# Refining a minibinder against a YdeI/OmpD-associated protein

A tryptophan on one of the target's helices marks this binding site, alongside lysines, arginines and a loop bearing neighboring cysteines. The target is a Bacillota protein, or one domain of it, annotated as bacteriocin-protection, YdeI or OmpD-associated. All structures and outcomes here are model predictions rather than measurements.

Target: MTVMKFEAELLGIKGWLIIRIPADISEMLPSRGMVMAEVEVKSERFEVPLEPDGEGSHWFKVDEALFQGMGLAVGDVLFLSIKPLKDWSEPVVPSDLNDSLDLFDVKTQWDKITVKARWEWIRWIRDTNNPQTREKRIETACSMLAAGKKRPCCFNNARCTEAYVSKNGVLDVSNN

Starting binder: PSAAELMAEFEEFNKDHPEILKKLMDYLKKYKNNPPTEDDELQFIDRMMDFMKVNKDHPELFDKFGDYIQQQ

The two are predicted to dock like this:
Amino acid sequence: MTVMKFEAELLGIKGWLIIRIPADISEMLPSRGMVMAEVEVKSERFEVPLEPDGEGSHWFKVDEALFQGMGLAVGDVLFLSIKPLKDWSEPVVPSDLNDSLDLFDVKTQWDKITVKARWEWIRWIRDTNNPQTREKRIETACSMLAAGKKRPCCFNNARCTEAYVSKNGVLDVSNN
Amino acid sequence: PSAAELMAEFEEFNKDHPEILKKLMDYLKKYKNNPPTEDDELQFIDRMMDFMKVNKDHPELFDKFGDYIQQQ
């Protein structure tokens, strides 16, 4: 796994702190979709998902506690090292999805699919601002898991799936 | 396997219910270069659930169909 080094500006978007991966660095990553990576900034090391920005590059959300501990401000230019990981950390399962997995008795199926597949289900479910659509996607995920299916069909892995900070599957930096 | 080999297998196993496979293929063709609406997506999922039901004795076909979609 190749370590990649670059500079990036710390951005604020709707109260989130994010870092964009430069296009030339992003092109060297092993996937146009999400890539789990170890990041080093100012001697701090942490693992984050490098998310697609919907335009062929990647970004990640910075933990506020880590950011404040390093004495950084929005607009600061950071020197980063990133290293793609083969073993991915688990996604945080949203409470509504978790409750539905229990309700429909498919936790065993959920635990048997790959970590990457669990990320794909969560990313597909969250890729909407419509609560009714989200609920339908959760129900569909449970039905498909009950039927022995491992991953969502028709999910576009290259979209920015954080609807809060995106428009039409593209990261929206215009509201810094 | 090639996309043609996969399609031949789907057609063979769905010969008694060709309308399901046809509806799935029509959807993929219509939205190949255009994003579907969220309602269109849900209708496609219903057809995928029909495909699983008809092919319950061959559960590997659904996974192969997912692979076919990703090749497109």

The 72-residue binder meets the site with its helices 3 and 4. Residues numbered above 72 belong to the target, and all others named here are the binder's. Each candidate is built from and compared with the reference, the best design so far.

## Candidate 1: aspartate 63 to serine

Asp63, on helix 4, only grazes the target's Lys149. The predicted effect is neutral, so the reference stays. Serine grazes the same lysine, suggesting that the charge contributes little at this stage.

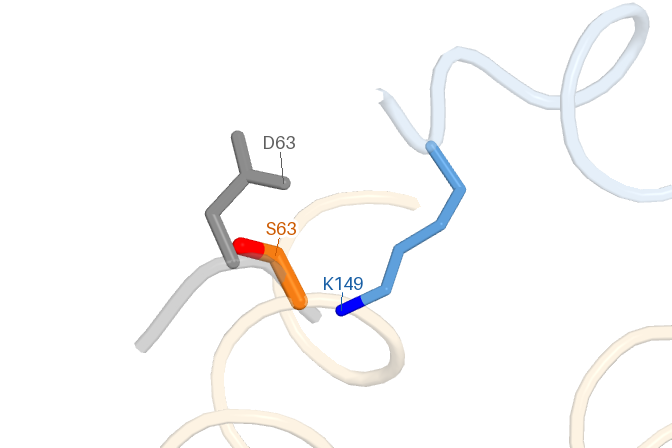
Aspartate 63 to serine near Lys149, with the old side chain gray, the new one orange and the target blue. Throughout, dashed lines are the polar contacts of just the one model drawn; the text follows the consensus of the predictions, so the two can differ.

## Candidate 2: phenylalanine 62 to methionine, isoleucine 69 to methionine

On helix 4, Phe62 rests against Met144 and Lys149, while Ile69 brushes Cys153. Together the replacements make no appreciable predicted difference, and neither is kept. Met62 retains only Lys149, while Met69 settles against Cys153, so a loss and a gain may cancel.

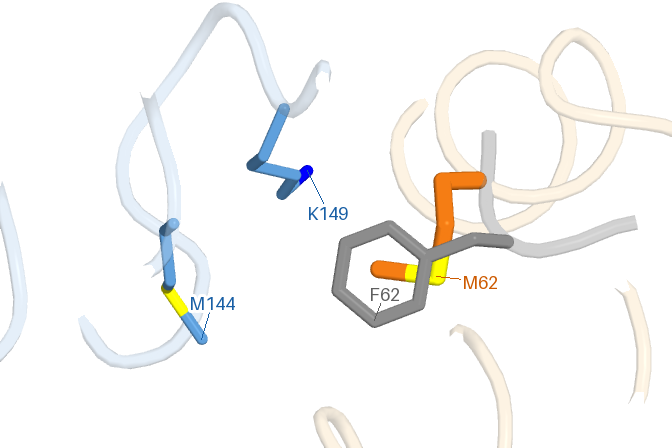
Phenylalanine 62 to methionine, with the target's Met144 and Lys149.

## Candidate 3: aspartate 67 to alanine

Asp67, on helix 4, has no consistent partner on the target. The prediction is essentially unchanged, as is the reference. Alanine also finds no partner, which probably explains the indifference.

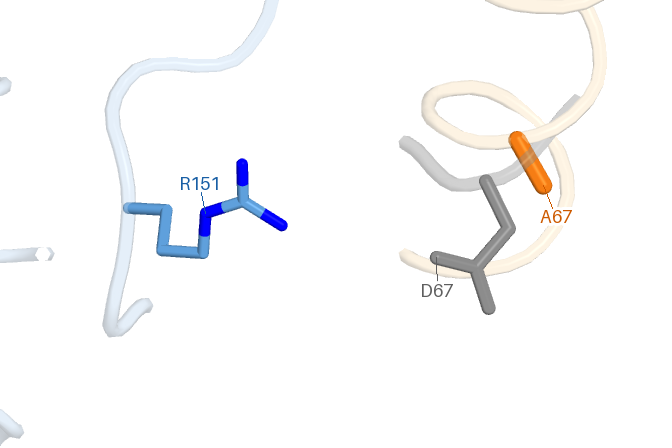
Aspartate 67 to alanine, with the target's Arg151.

## Candidate 4: isoleucine 69 to methionine

Ile69, in light contact with Cys153, is now replaced alone. The predicted effect is again neutral, and isoleucine stays. Methionine merely skims Cys154, apparently too peripheral a contact to matter.

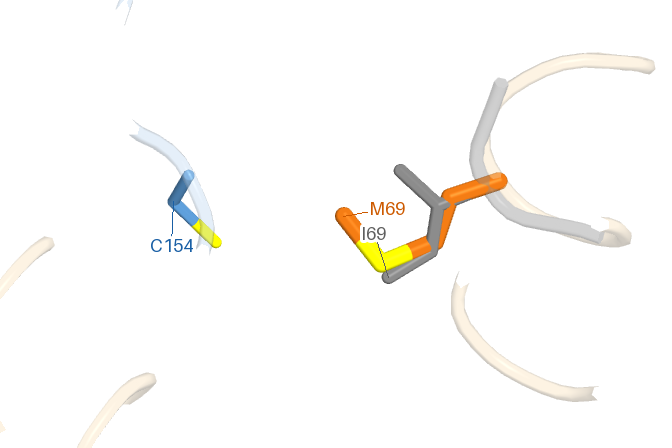
Isoleucine 69 to methionine near the target's Cys154, with the old binder laid onto the new pose.

## Candidate 5: glycine 66 to methionine

Gly66, on helix 4, makes no steady contact with the target. The predicted effect is positive, and this candidate becomes the reference. Met66 lies against Cys153, and Asp63 gains a salt bridge to Lys149, although Glu41 stops packing against Trp124. Methionine probably fills vacant space with nonpolar surface, and it also favors a helix more than glycine does.

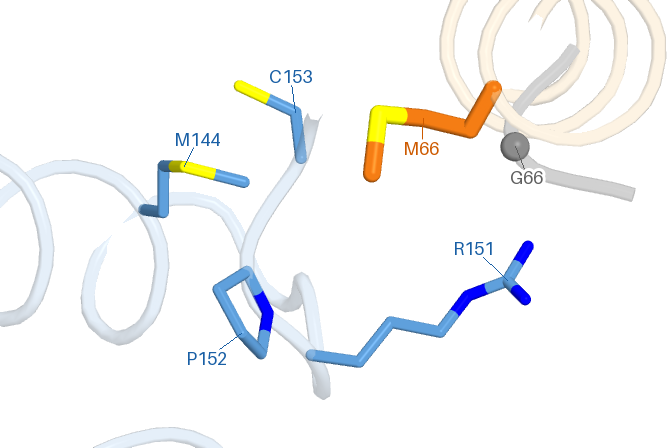
Glycine 66 to methionine, with the target's Met144, Arg151, Pro152 and Cys153.

## Candidate 6: glutamate 38 to threonine

Glu38, on helix 3, hydrogen-bonds to Thr128 and Thr133 and presses against the latter. A strongly negative predicted effect leaves the reference in place. No reliable binding pose emerges, so any explanation is tentative, but threonine may be too short to reach those partners.

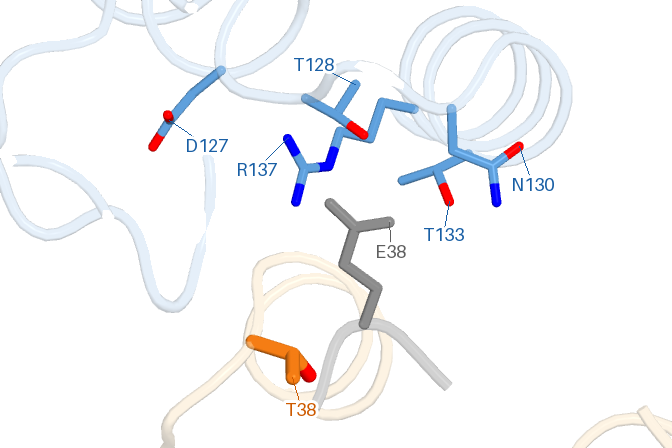
Glutamate 38 to threonine, laid onto the earlier pose near the target's Thr128, Asn130 and Thr133.

## Candidate 7: leucine 42 to isoleucine

Leu42, on helix 3, leans on Lys136, whose long hydrocarbon stem can pair with nonpolar side chains. The prediction shows a positive effect, and Ile42 joins the reference. It touches the same lysine, while Glu41 loses its hydrogen bond to Trp124. These contacts do not explain the gain.

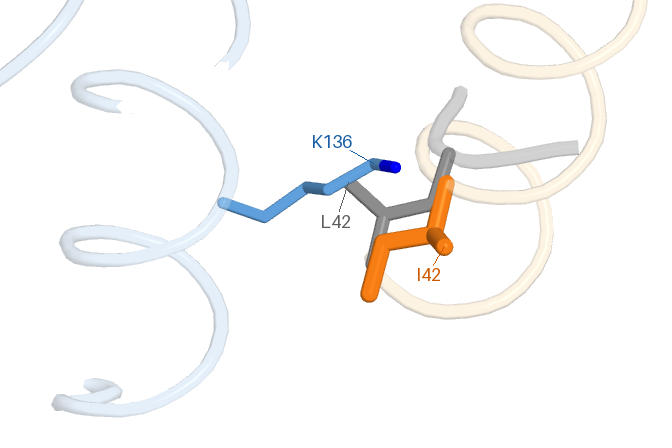
Leucine 42 to isoleucine, with the target's Lys136.

## Candidate 8: glutamate 38 to histidine, isoleucine 45 to leucine

Glu38 is the hydrogen-bonding partner of Thr128 and Thr133, and Ile45, further along helix 3, sits against Trp124 and Thr140. The predicted effect is strongly positive, and both replacements carry forward.

His38 keeps a hydrogen bond to Thr133 and rests on Asn130, while Leu45 contacts Trp124 and Lys136. Elsewhere, Met48 meets Cys153, and Met52 and Met66 reach Met144. The binder seems to seat more snugly, but this candidate alone cannot divide the credit.

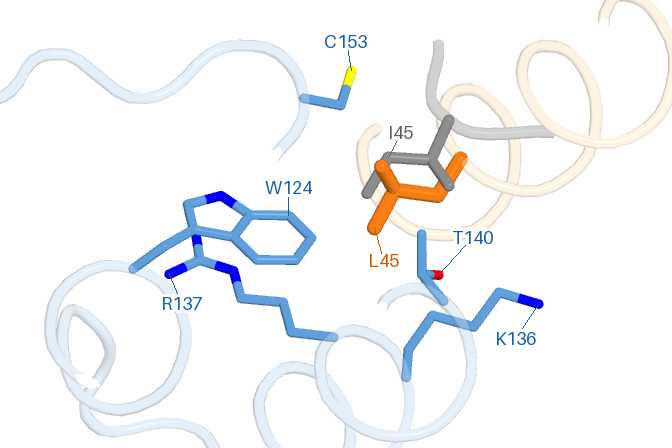
Isoleucine 45 to leucine, with the target's Trp124, Lys136, Thr140 and Cys153.

## Candidate 9: methionine 52 to tryptophan

Met52, on helix 3, nestles against Met144, Ala147 and Lys149. Here the predicted effect is sharply negative, so methionine remains. Trp52 keeps only Ala147. Met49 shifts from Thr140 to Ser143, Met66 leaves Met144, and the backbone of Pro59 loses its hydrogen bond to Lys149. The rigid, bulky ring probably disturbs a patch that flexible methionine can follow.

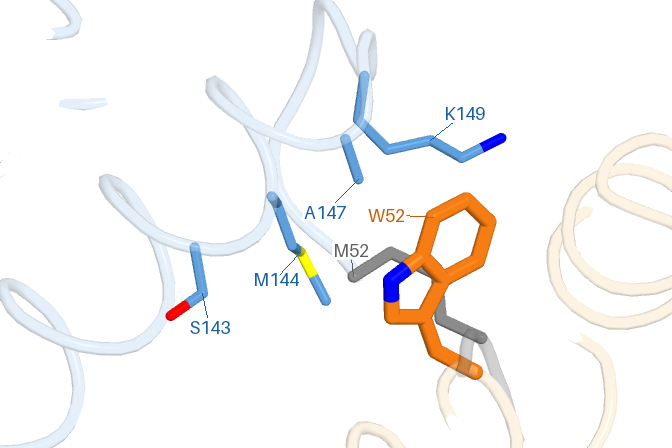
Methionine 52 to tryptophan, with the target's Ser143, Met144, Ala147 and Lys149.

## Candidate 10: leucine 45 to tryptophan

Leu45 lies against Trp124 and Lys136. The replacement has a large negative predicted effect and is dropped. The binder has no dependable pose to inspect, though tryptophan is plausibly too big for this space.

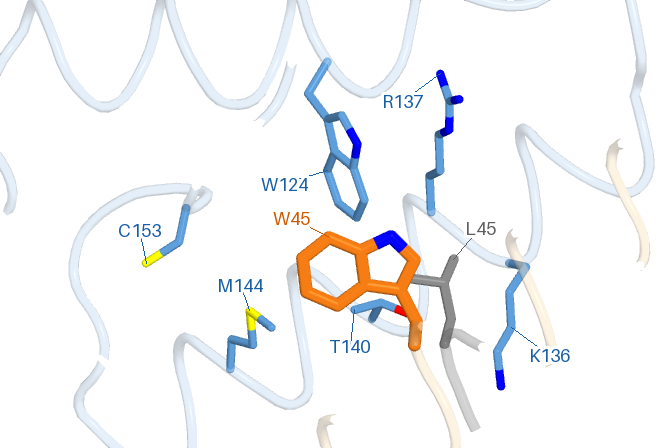
Leucine 45 to tryptophan, with target residues including Trp124, Lys136 and Thr140.

## Candidate 11: phenylalanine 44 to leucine

Phe44, on helix 3, covers Cys154 in the target's loop. The prediction turns strongly negative, and the reference keeps phenylalanine. Leu44 makes no lasting contact, Met66 loses Met144 and Arg151, and a salt bridge from Asp67 to Arg151 disappears. His38 gains packing against Gln132 and Thr133, evidently without compensating. The aromatic ring likely provides reach and surface that leucine lacks.

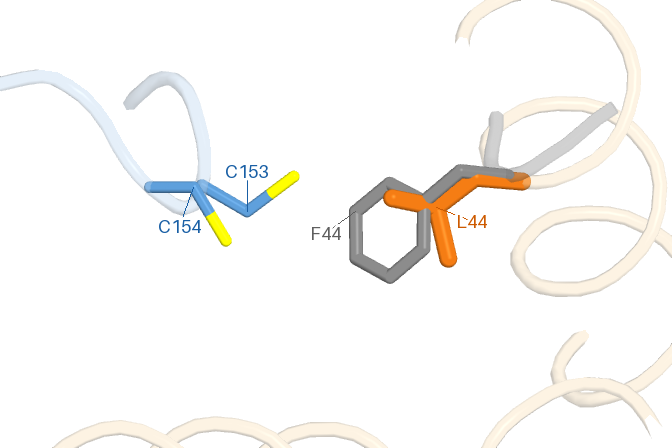
Phenylalanine 44 to leucine, with the target's Cys153 and Cys154.

## Candidate 12: aspartate 67 to asparagine

In the current reference, Asp67 forms a salt bridge with Arg151. Removing its charge is predicted to change little, and aspartate stays. Asn67 hydrogen-bonds to the same arginine, which seems sufficient, even though Met48 slips off Cys153.

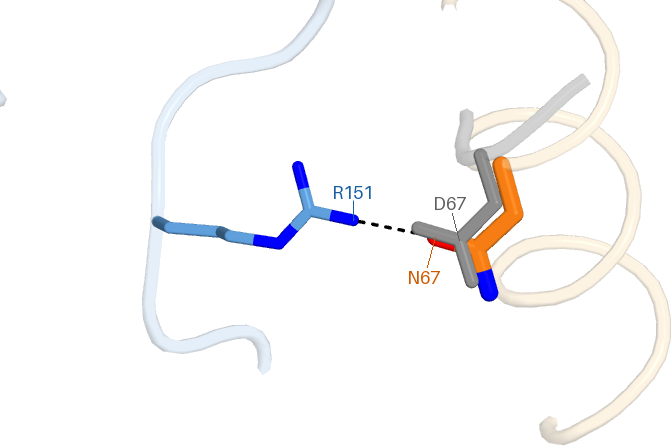
Aspartate 67 to asparagine, with the target's Arg151.

## Candidate 13: glutamate 41 to tyrosine

Glu41, on helix 3, forms a salt bridge with Arg137. The predicted effect is heavily negative, so the reference is retained. With no trustworthy pose, the cause is uncertain: the lost charge, the added bulk or both could be responsible.

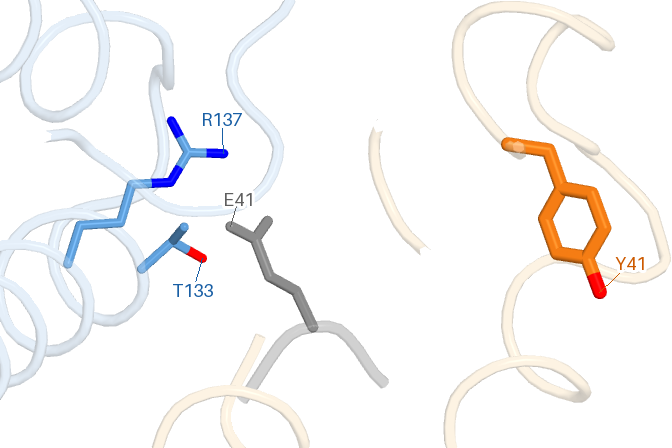
Glutamate 41 to tyrosine, laid onto the earlier pose near the target's Thr133 and Arg137.

## Candidate 14: aspartate 46 to asparagine

Asp46, on helix 3, pairs with the positive charge of Lys136. The predicted effect is negligible, and the replacement is not adopted. Asn46 hydrogen-bonds to that lysine, suggesting that a neutral polar partner serves about as well.

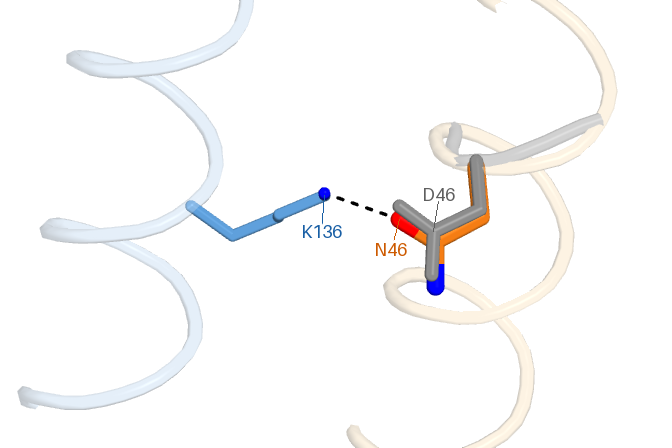
Aspartate 46 to asparagine, with the target's Lys136.

## Candidate 15: leucine 45 to isoleucine

Leu45, in contact with Trp124 and Lys136, returns to its original identity while His38 remains. The predicted effect is strongly negative, and leucine stays. Ile45 touches Lys136 and Thr140 but misses Trp124, and Met52 and Met66 both lose Met144.

Isoleucine branches closer to the backbone, which may change how the helix seats. This reversal suggests that Leu45 supplies much of the gain in candidate 8, while the benefit of His38 remains unproven.

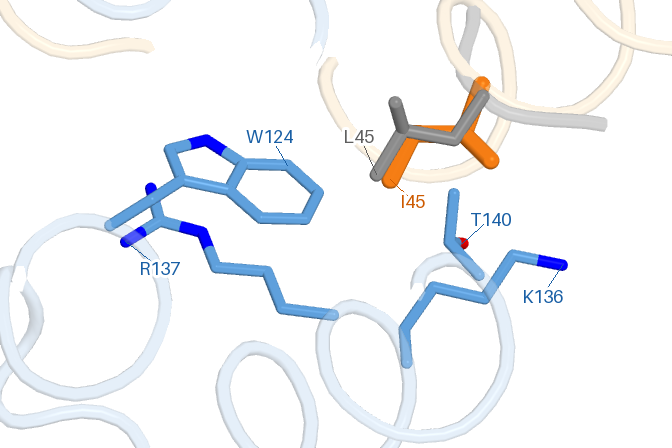
Leucine 45 to isoleucine, with the target's Trp124, Lys136, Arg137 and Thr140.

## The resulting design

Candidate 8 is the best overall, carrying His38, Ile42, Leu45 and Met66. Its predicted improvement over the start is large, and its interface is modelled with confidence.

Final binder: PSAAELMAEFEEFNKDHPEILKKLMDYLKKYKNNPPTHDDEIQFLDRMMDFMKVNKDHPELFDKFMDYIQQQ

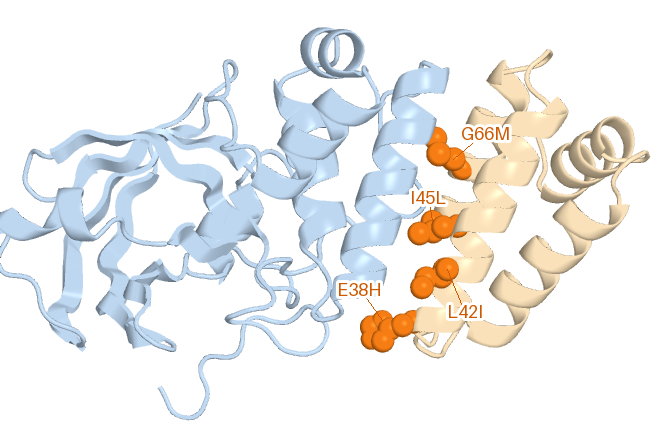
The final complex, with the target pale blue, the binder pale orange and side chains that differ from the start as orange spheres.

## What this target wants

The predictions favor a closely fitted nonpolar core: leucine at binder position 45 against Trp124, phenylalanine at 44 against Cys154, isoleucine at 42 against Lys136, and methionines at 52 and 66 around Met144.

Among polar positions, they favor glutamate at 41 opposite Arg137 and a side chain at 38 long enough to hydrogen-bond to Thr133. Positions 46 and 67 each accept aspartate or asparagine, and 63 and 69 appear tolerant in the starting design.

They disfavor tryptophan at 45 or 52, tyrosine at 41, threonine at 38 and leucine at 44. Shape appears to matter as well as size, since even isoleucine in place of Leu45 carries a large predicted cost.